# Reading an antibody interface on a DUF721 domain

The site on this DUF721 domain-containing protein poses a problem of mixed chemistry. Its helices present greasy side chains interleaved with polar and charged ones. A binder has to cover the former closely while leaving the latter with hydrogen-bond partners or access to water. All structures and binding outcomes described here come from computation, not measurement.

Target sequence: MLDGLLESVIAELGAGQKLAECRARMVWEEAVGPALAQHARPLRVRRGQLEIAVPSAVWRTQLSFMQQDIIARINQLLGSEVVKGLRLLNQTESEDV

Starting antibody Fv: VH: QVQLVQSGGEVKKPGASVKVSCKASGYTSDISLSSWVRQAPGQGLEWMGWILVGFDFTNYEQKFQGRVTMTTDTSTGTAYMELRSLTSDDTAVYYCARNNFFPEEERYDGGMDVWGQGTTVTVSS VL: DIQLTQSPDSLAVSLGERATINCKSSQSLLHSEHNVDVLAWYQQKPGQPPKLLIYWASTRASGVPDRFSGSGSGTDFTLTISSLQAEDVAVYYCQQELSTPYTFGGGTKVDIK

Here is the predicted structure of the unmutated complex.
């Protein structure tokens, strides 16, 4: 069945994408340093958007104007263009189960 | 009302290092992006890098990577830029500059609205 | 890296006349999230640090006279001094802050004719 082969290729692509998204969260502290990471915590990646919990409005504003530099650092550490943008959320320590 | 006051001019020999300080007065923000810009005699402005003041988050222009270190001392509100392995090509005026932040308005303007007076570094044999 | 090309390199303008300085970027300077072009203009007089005139392409900084205006978008930007005054003799620089390195244009020297 053509659908079975296509589904296997999509699953491999999906697993590779999921792994890259996990690595994006894992390299956050290396990308921005431990001090900044205490004010801005990675949550998840959705559709190329790295969602970051940033409860301080001042921090969200500052980070939004550093966005392209942060994205470049993350993708350089990953070795590929996984993250397309940052989404800065007004959340405190949220859990993504 | 924010002022940036830089350390005084220095004369250095080739191969030495220089460390320029930039102290904010009248400035109470615990978040600011401090850029360092230099200008060789008769030349234009050259961006060297920035540091997020109070943090170890830096970005250096490629030609200075490995020779420059930017740091801050949060207890004094002072930013530092150290340039190592100086050559005569490093003779310039070195400026610190910051984005303007308005805490009462929670507003963050673009551009570098606050500049230090400049520090002249002369590298001569 | 984003390159900025200013033109002309120098110009001489009669007192009270219009001065026009152009800055061209090798890439779009539009910040898509904030929907602003991240370009600034600075004035520098001899022996002084640069002074911010315009940010985000067209917003005048506090205390900057109305005769200074910025325009343009994307890759093409203009600084206009509508009625040149004696104190406006300086070198003018554009700068982008969209992406590091935060490059400057080469500068434009403005003199009284």
């Amino acid at each position: 069945m053509l659908d079975g082969l296509l589904e296997s290729v999509i699953a491999e692509l999906g697993a590779g994408q999921k792994l890259a998204e996990c690595r994006a969260r894992m390299v956050w502290e290396e990308a921005v340093g431990p001090a900044l990471a205490q004010h801005a915590r990675p949550l998840r990646v959705r559709r190329g958007q790295l969602e970051i919990a940033v409860p301080s409005a001042v921090w969200r504003t500052q980070l939004s104007f550093m966005q392209q530099d942060i994205i470049a650092r993350i993708n350089q550490l990953l070795g590929s263009e996984v993250v397309k943008g940052l989404r800065l959320l007004n959340q405190t320590e949220s859990e993504d189960v | 009302q924010v002022q940036l006051v830089q350390s005084g001019g220095e004369v250095k020999k080739p191969g030495a290092s220089v460390k320029v300080s930039c102290k904010a007065s009248g400035y109470t923000s615990d978040i600011s992006l401090s850029s360092w810009v230099r200008q060789a005699p008769g030349q234009g402005l050259e961006w060297m890098g920035w540091i997020l003041v109070g943090f170890d988050f830096t970005n250096y222009e490629q030609k200075f990577q490995g020779r420059v270190t930017m740091t801050t001392d949060t207890s004094t509100g002072t930013a530092y830029m150290e340039l190592r392995s100086l050559t005569s090509d490093d003779t310039a005026v070195y400026y610190c500059a910051r984005n303007n932040f308005f805490p009462e308005e929670e507003r963050y303007d673009g551009g570098m609205d606050v500049w230090g007076q400049g520090t002249t570094v002369t590298v001569s044999s | 890296d984003i390159q900025l090309t200013q033109s002309p390199d120098s110009l001489a303008v009669s007192l009270g006349e219009r001065a026009t300085i152009n800055c061209k970027s090798s890439q779009s300077l539009l910040h898509s999230e904030h929907n602003v072009d991240v370009l600034a203009w600075y004035q520098q007089k001899p022996g002084q640090p640069p002074k911010l005139l315009i940010y985000w392409a067209s917003t005048r900084a506090s205390g900057v006279p109305d005769r200074f205006s910025g325009s343009g978008s994307g890759t093409d930007f203009t600084l206009t001094i509508s009625s040149l005054q004696a104190e406006d003799v300086a070198v003018y620089y554009c700068q982008q802050e969209l992406s590091t390195p935060y490059t400057f244009g080469g500068g434009t020297k403005v003199d009284i004719k």

Residues are numbered sequentially along each chain, without an antibody numbering scheme.

In the starting model, heavy-chain CDR-H2 lies against the target's nonpolar patch around Leu36, Trp59 and Met66. CDR-H1 and CDR-H3 reach target Val58 and Gln62, while the light chain meets target Ser64, Phe65, Gln68 and Asp69. Each variant is built from and compared with the reference, meaning the best design so far.

## 1. Heavy-chain position 108

Changing heavy-chain tyrosine 108 to phenylalanine gives a predicted affinity that trails the reference's. In CDR-H3, the tyrosine rests against target Thr61, Gln62 and Phe65. The variant cannot be placed reliably on the target, so its contacts are unknown. Only a hydroxyl is removed. That group may suit the partly polar surroundings, but it shows no hydrogen bond to the target that would explain the loss. Tyrosine stays.

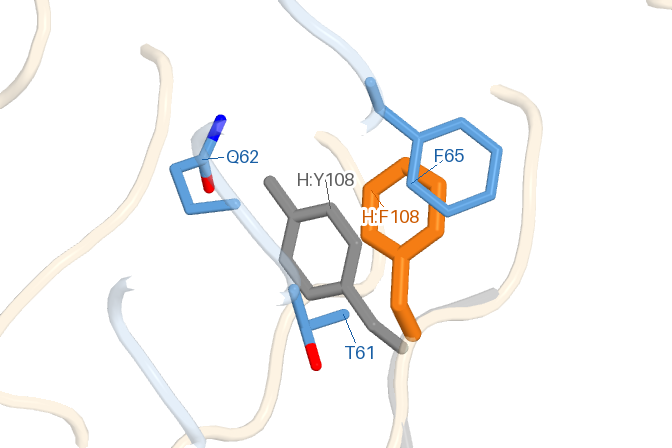
Heavy-chain tyrosine 108 to phenylalanine, overlaid on the earlier pose, with the old side chain gray, the new one orange and target Thr61, Gln62 and Phe65 blue. In every panel, a dashed line is a polar contact in that particular model; the text goes by what most predictions agree on, which may be fewer bonds.

## 2. Heavy-chain positions 102 and 103, light-chain position 99

This variant changes heavy-chain phenylalanine 102 to tyrosine, heavy-chain proline 103 to valine and light-chain serine 99 to glutamine. The predicted result for binding is a gain.

In CDR-H3, position 102 makes no consistent contact before or after, whereas Val103 reaches target Val58, which proline did not. In CDR-L3, the serine only grazes target Gln68 and Asp69, but the longer glutamine lies against Gln68 and hydrogen-bonds to it. Heavy-chain Asn59 also gains a hydrogen bond to target Asp69, while light-chain Thr100 loses its backbone bond there and light-chain Trp56 leaves target Phe65. No single change can be credited, and all three enter the new reference.

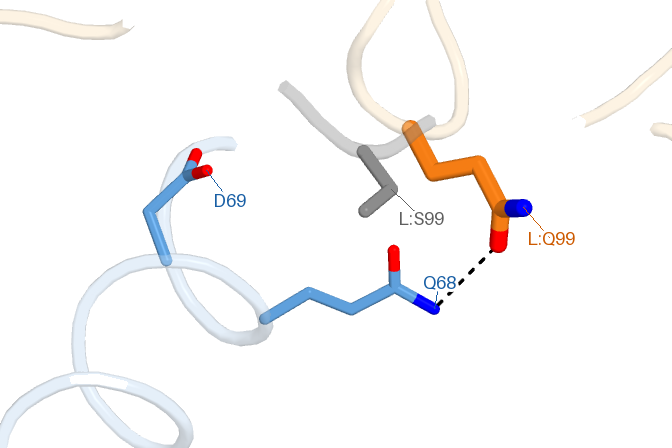
Light-chain serine 99 to glutamine, with target Gln68 and Asp69.

## 3. Heavy-chain positions 103 and 107, light-chain position 99

Here heavy-chain valine 103 goes to glutamate, heavy-chain arginine 107 to lysine and light-chain glutamine 99 to serine. Relative to the reference, the variant is predicted to bind about the same.

Glu103 touches target Thr61 instead of Val58, and position 107 in CDR-H3 has no lasting contact either way. Serine gives up the glutamine's packing and hydrogen bond with target Gln68. That bond may therefore be dispensable, unless the other changes compensate. The reference is unchanged.

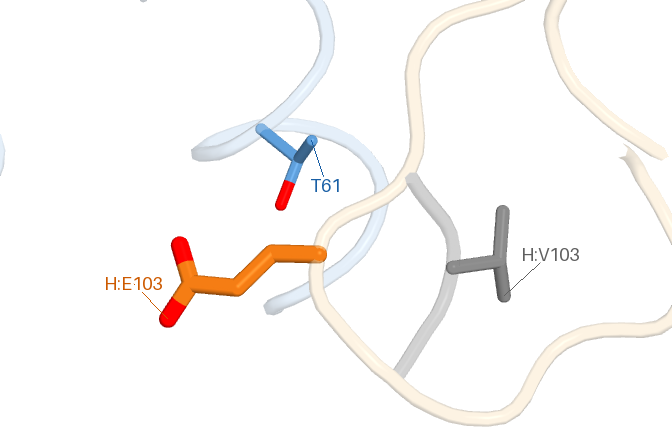
Heavy-chain valine 103 to glutamate beside target Thr61, with the old binder overlaid on the new pose.

## 4. Heavy-chain positions 33, 52 and 55

Together, heavy-chain leucine 33 to isoleucine, leucine 52 to valine and phenylalanine 55 to proline give a predicted affinity far below the reference's.

Leu33 in CDR-H1 only brushes target Gln62. In CDR-H2, Leu52 covers target Trp59, Gln62 and Met66, and Phe55 sits against target Ala35, Leu36, His39 and Trp59. The variant has no dependable pose. Valine shortens one side chain, while proline removes an aromatic ring and constrains the backbone, so the loop plausibly fits the patch less well. The blame cannot be divided, and none of the changes is kept.

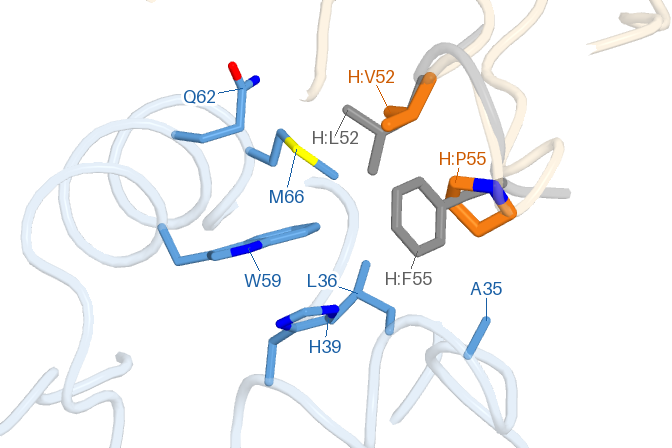
Heavy-chain phenylalanine 55 to proline and leucine 52 to valine, overlaid on the earlier pose, with target Ala35, Leu36, His39, Trp59, Gln62 and Met66.

## 5. Heavy-chain positions 32, 55 and 101

For heavy-chain serine 32 to phenylalanine, phenylalanine 55 to tryptophan and phenylalanine 101 to methionine, the computed verdict on binding is a large loss.

In the reference, Ser32 in CDR-H1 has no regular target contact, Phe55 occupies the patch beside target His39, and Phe101 in CDR-H3 meets target Phe65. The variant's placement is too uncertain to interpret. Tryptophan may crowd the patch, or the bulk at position 32 may disturb its loop, but neither effect is isolated. All three changes are dropped.

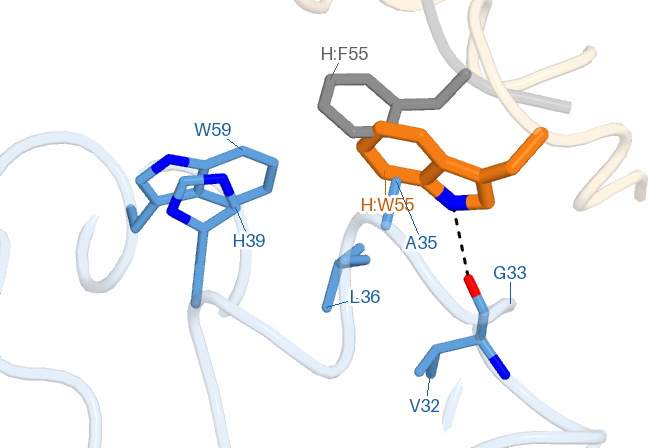
Heavy-chain phenylalanine 55 to tryptophan, with target Val32, Gly33, Ala35, Leu36, His39 and Trp59.

## 6. Heavy-chain position 55

With heavy-chain phenylalanine 55 changed to tyrosine, the design is expected to bind better than the reference. The ring keeps its contacts with target Ala35, Leu36, His39 and Trp59 and adds a hydrogen bond to His39. Tyrosine seems to suit a nonpolar patch with a polar rim, since it preserves the ring's shape while offering the histidine a partner. This variant becomes the reference.

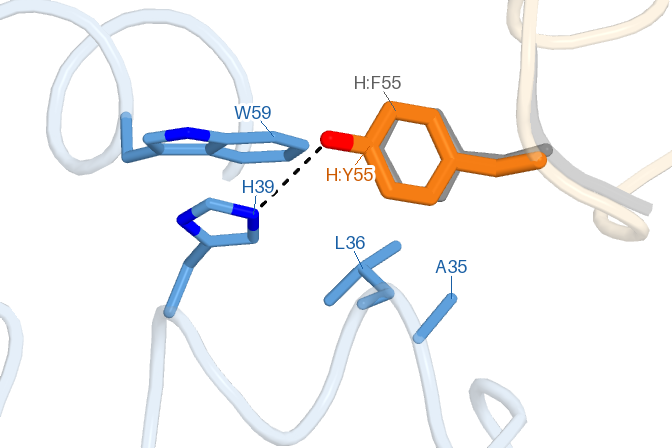
Heavy-chain phenylalanine 55 to tyrosine, with target Ala35, Leu36, His39 and Trp59.

## 7. Heavy-chain position 31

The modelled affinity conferred by heavy-chain isoleucine 31 to phenylalanine falls below that of the reference. Both side chains reach from CDR-H1 to target Val58, Trp59 and Gln62, so the larger ring finds no new partner. Meanwhile, heavy-chain Leu52 loses contact with target Gln62. The compact isoleucine probably fits this corner better, and it is retained.

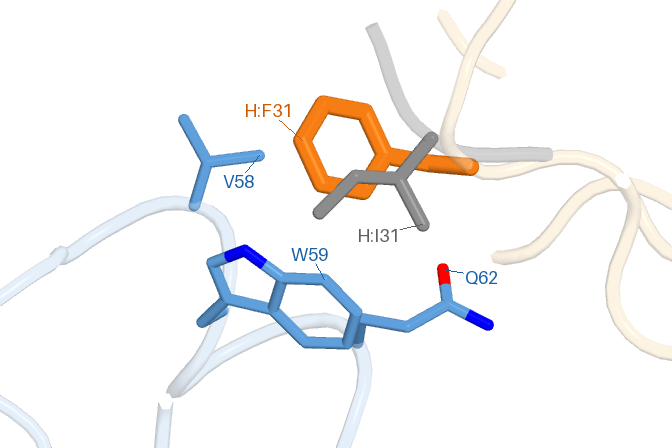
Heavy-chain isoleucine 31 to phenylalanine, with target Val58, Trp59 and Gln62.

## 8. Light-chain position 100

For light-chain threonine 100 to serine, the prediction is essentially no change in binding. This CDR-L3 threonine both touches target Asp69 and hydrogen-bonds to it. Serine loses the packing but keeps the side-chain bond and adds one through its backbone, while heavy-chain Phe101 parts from target Phe65. Threonine's methyl group appears unnecessary, but removing it brings no advantage, so the reference stands.

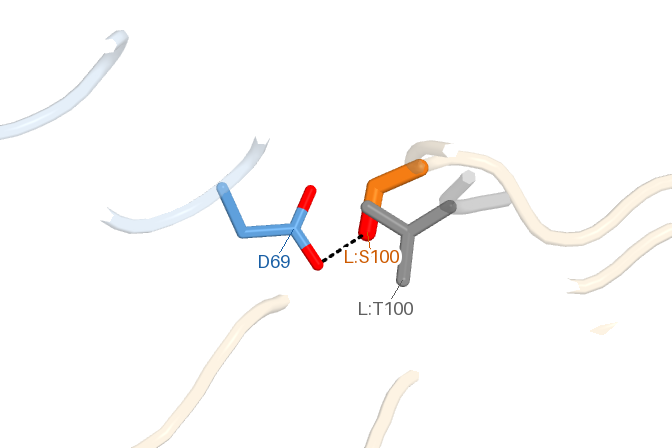
Light-chain threonine 100 to serine, with target Asp69.

## 9. Heavy-chain position 101

Changing heavy-chain phenylalanine 101 to leucine leaves the design predicted to bind about as well as the reference. The leucine trades contact with target Phe65 for Val58, Thr61 and Gln62. This part of CDR-H3 apparently has alternative surfaces to rest on and does not require an aromatic ring. Phenylalanine remains in the reference.

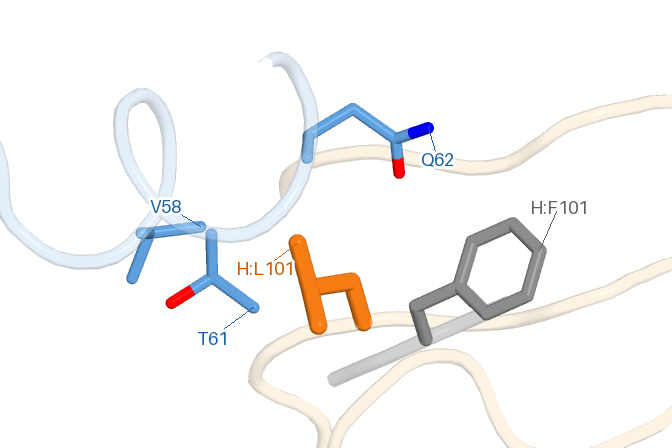
Heavy-chain phenylalanine 101 to leucine near target Val58, Thr61 and Gln62, with the old binder overlaid on the new pose.

## 10. Light-chain position 100

The affinity predicted for light-chain threonine 100 to valine trails that of the reference. Valine has nearly the same shape and still touches target Asp69, but its side chain cannot hydrogen-bond. Heavy-chain Asn59 also loses its bond to that aspartate. Elsewhere in the heavy chain, Leu52 leaves target Gln62, and Phe101 shifts from target Phe65 to Val58 and Thr61.

Taken with the serine variant, this suggests that the hydroxyl is what matters, since covering a carboxylate without giving it a partner is costly. Threonine stays.

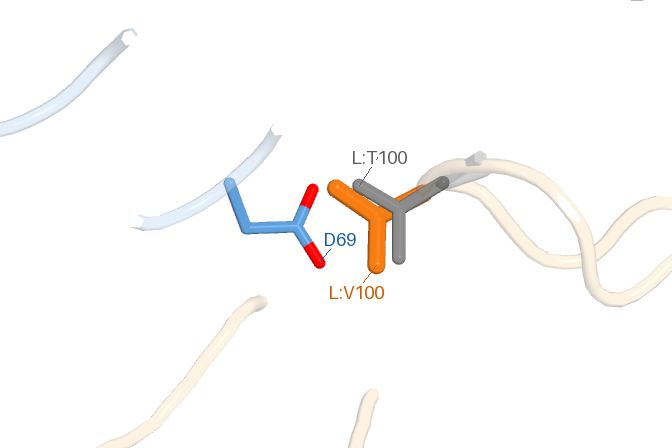
Light-chain threonine 100 to valine, with target Asp69.

## 11. Heavy-chain position 59

For heavy-chain asparagine 59 to valine, the computed effect on binding is a gain. This CDR-H2 residue exchanges a hydrogen bond to target Asp69 for packing against it, and heavy-chain Phe57 now touches Asp69 too. In CDR-H3, Phe101 moves from target Phe65 to Gln62, and Val103 replaces Tyr102 against target Val58. Heavy-chain Leu52 loses contact with target Gln62.

Why should valine help here but not at light-chain position 100? Perhaps the aspartate is already served by the light-chain hydroxyl, leaving close packing more useful on this side. The variant becomes the reference.

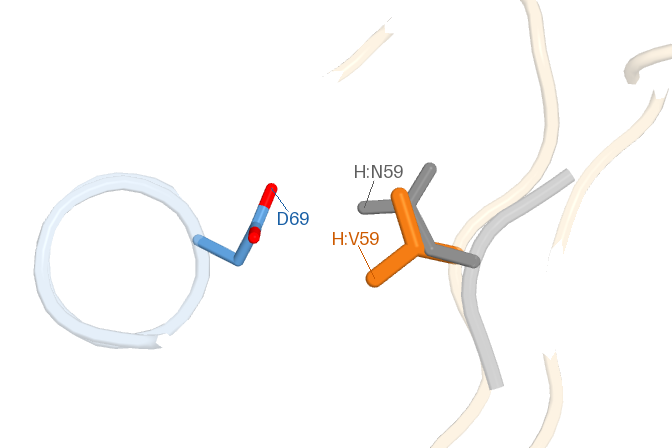
Heavy-chain asparagine 59 to valine, with target Asp69.

## 12. Heavy-chain position 57

Relative to the reference, heavy-chain phenylalanine 57 to leucine is predicted to bind worse. The CDR-H2 ring spans target Val32, Met66, Asp69, Ile70 and Arg73, whereas leucine reaches only Met66 and Arg73. The hydrogen bond from light-chain Gln99 to target Gln68 also disappears. Greasiness alone seems insufficient where a broad ring can bridge neighboring helices. Phenylalanine is kept.

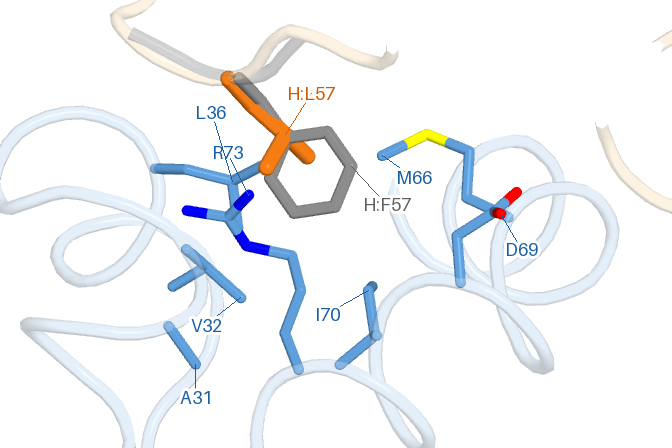
Heavy-chain phenylalanine 57 to leucine, with target Ala31, Val32, Leu36, Met66, Asp69, Ile70 and Arg73.

## 13. Heavy-chain position 100

The predicted affinity conferred by heavy-chain asparagine 100 to methionine exceeds the reference's. Neither side chain holds a contact with the target, yet the rest of CDR-H3 rearranges. Phe101 returns from target Gln62 to Phe65, and Tyr102 takes over target Val58 from Val103. Heavy-chain Leu52 also regains target Gln62. Methionine may support the loop from within, though the contacts do not establish a cause. It is carried into the new reference.

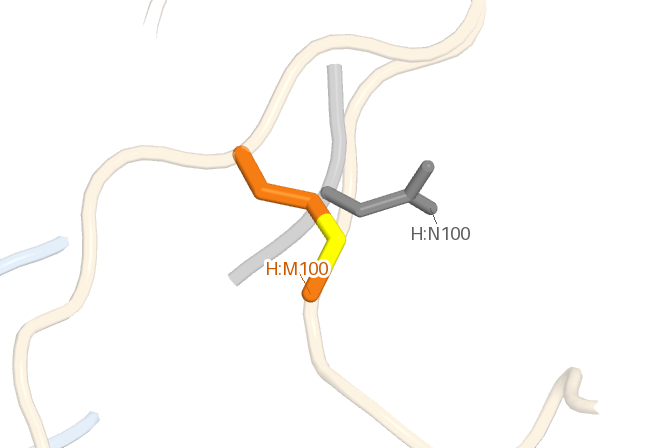
Heavy-chain asparagine 100 to methionine, with no target residue close enough to be drawn.

## 14. Heavy-chain positions 55 and 59, light-chain position 38

This variant combines heavy-chain tyrosine 55 to phenylalanine, heavy-chain valine 59 to asparagine and light-chain valine 38 to leucine. The prediction for binding is a large loss.

Phe55 keeps the ring contacts but lacks the bond to target His39, and Asn59 merely skims target Asp69 and Arg73. Position 38 in CDR-L1 touches target Phe65 with either side chain. Heavy-chain Phe57 separates from target Asp69, heavy-chain Tyr102 from target Val58, and light-chain His34 from target Thr61. Undoing two individually favorable changes plausibly explains the drop, though leucine's share is unknown. The reference holds.

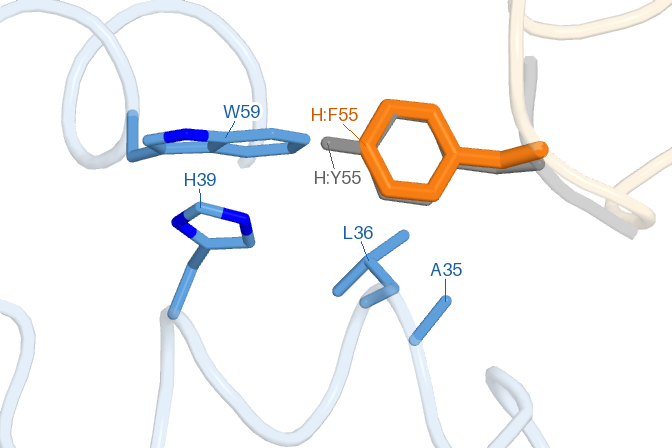
Heavy-chain tyrosine 55 to phenylalanine, with target Ala35, Leu36, His39 and Trp59.

## 15. Light-chain position 33

With light-chain glutamate 33 changed to phenylalanine, the design is expected to bind much like the reference. The CDR-L1 glutamate lies just at the edge of target Ser64 and Gln67, and the ring settles against Ser64. A small polar residue probably offers it little nonpolar surface to bury. The change is not adopted.

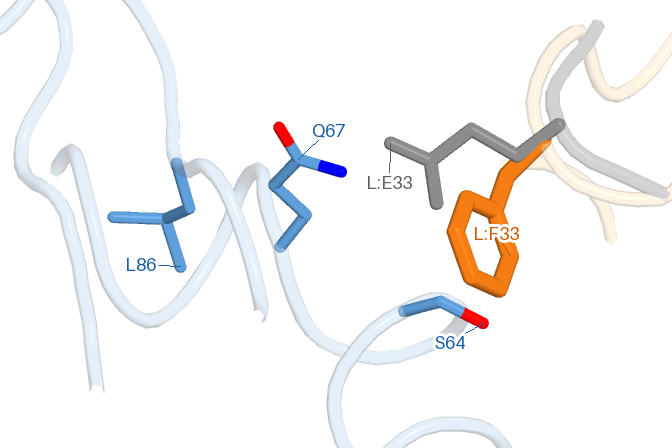
Light-chain glutamate 33 to phenylalanine, with target Ser64, Gln67 and Leu86.

## What this target wants from a binder

The best design overall is variant 13, which has a confidently modelled interface and is predicted to bind far better than the start. It carries heavy-chain Tyr55, Val59, Met100, Tyr102 and Val103, together with light-chain Gln99.

Final sequence: VH: QVQLVQSGGEVKKPGASVKVSCKASGYTSDISLSSWVRQAPGQGLEWMGWILVGYDFTVYEQKFQGRVTMTTDTSTGTAYMELRSLTSDDTAVYYCARNMFYVEEERYDGGMDVWGQGTTVTVSS VL: DIQLTQSPDSLAVSLGERATINCKSSQSLLHSEHNVDVLAWYQQKPGQPPKLLIYWASTRASGVPDRFSGSGSGTDFTLTISSLQAEDVAVYYCQQELQTPYTFGGGTKVDIK

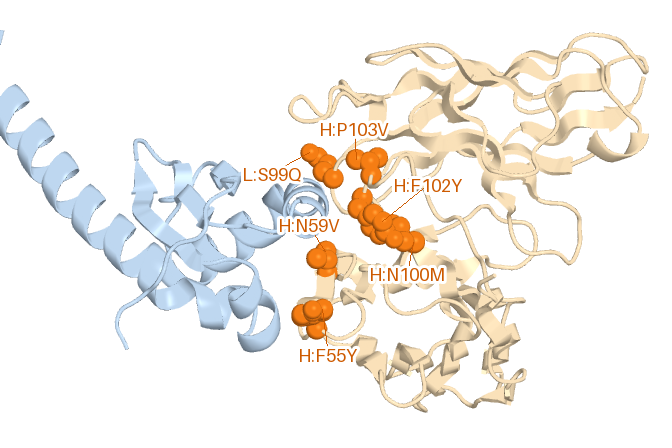
The final complex, with the target pale blue, the binder pale orange and side chains that differ from the start as orange spheres.

The predictions favor an interface centered on heavy-chain CDR-H2. They prefer tyrosine at 55 to cover the nonpolar patch and bond to target His39, a broad ring at 57 across target Val32, Met66 and Ile70, and valine at 59 against target Asp69. Heavy-chain Trp50 and Leu52 fill out this surface, and the heavy-chain Thr58 backbone bonds to target Arg73, though none is tested alone. Nearby, heavy-chain position 31 does better with compact isoleucine than with phenylalanine.

On the light chain, the predictions favor a hydroxyl at position 100, from threonine or serine, facing target Asp69. Light-chain His31 and His34 supply hydrogen bonds to target Ser64, while the bond from light-chain Gln99 to target Gln68 is of uncertain value. Heavy-chain CDR-H3 accepts phenylalanine or leucine at 101, and favors methionine at 100 and tyrosine at 108, although neither of these last two is among the final contacts.

The predictions argue against removing the hydroxyls at heavy-chain 55 and 108 or light-chain 100, shrinking heavy-chain 57, and placing a ring at heavy-chain 31. Proline and tryptophan at heavy-chain 55 are also suspect, though both appear only alongside other changes.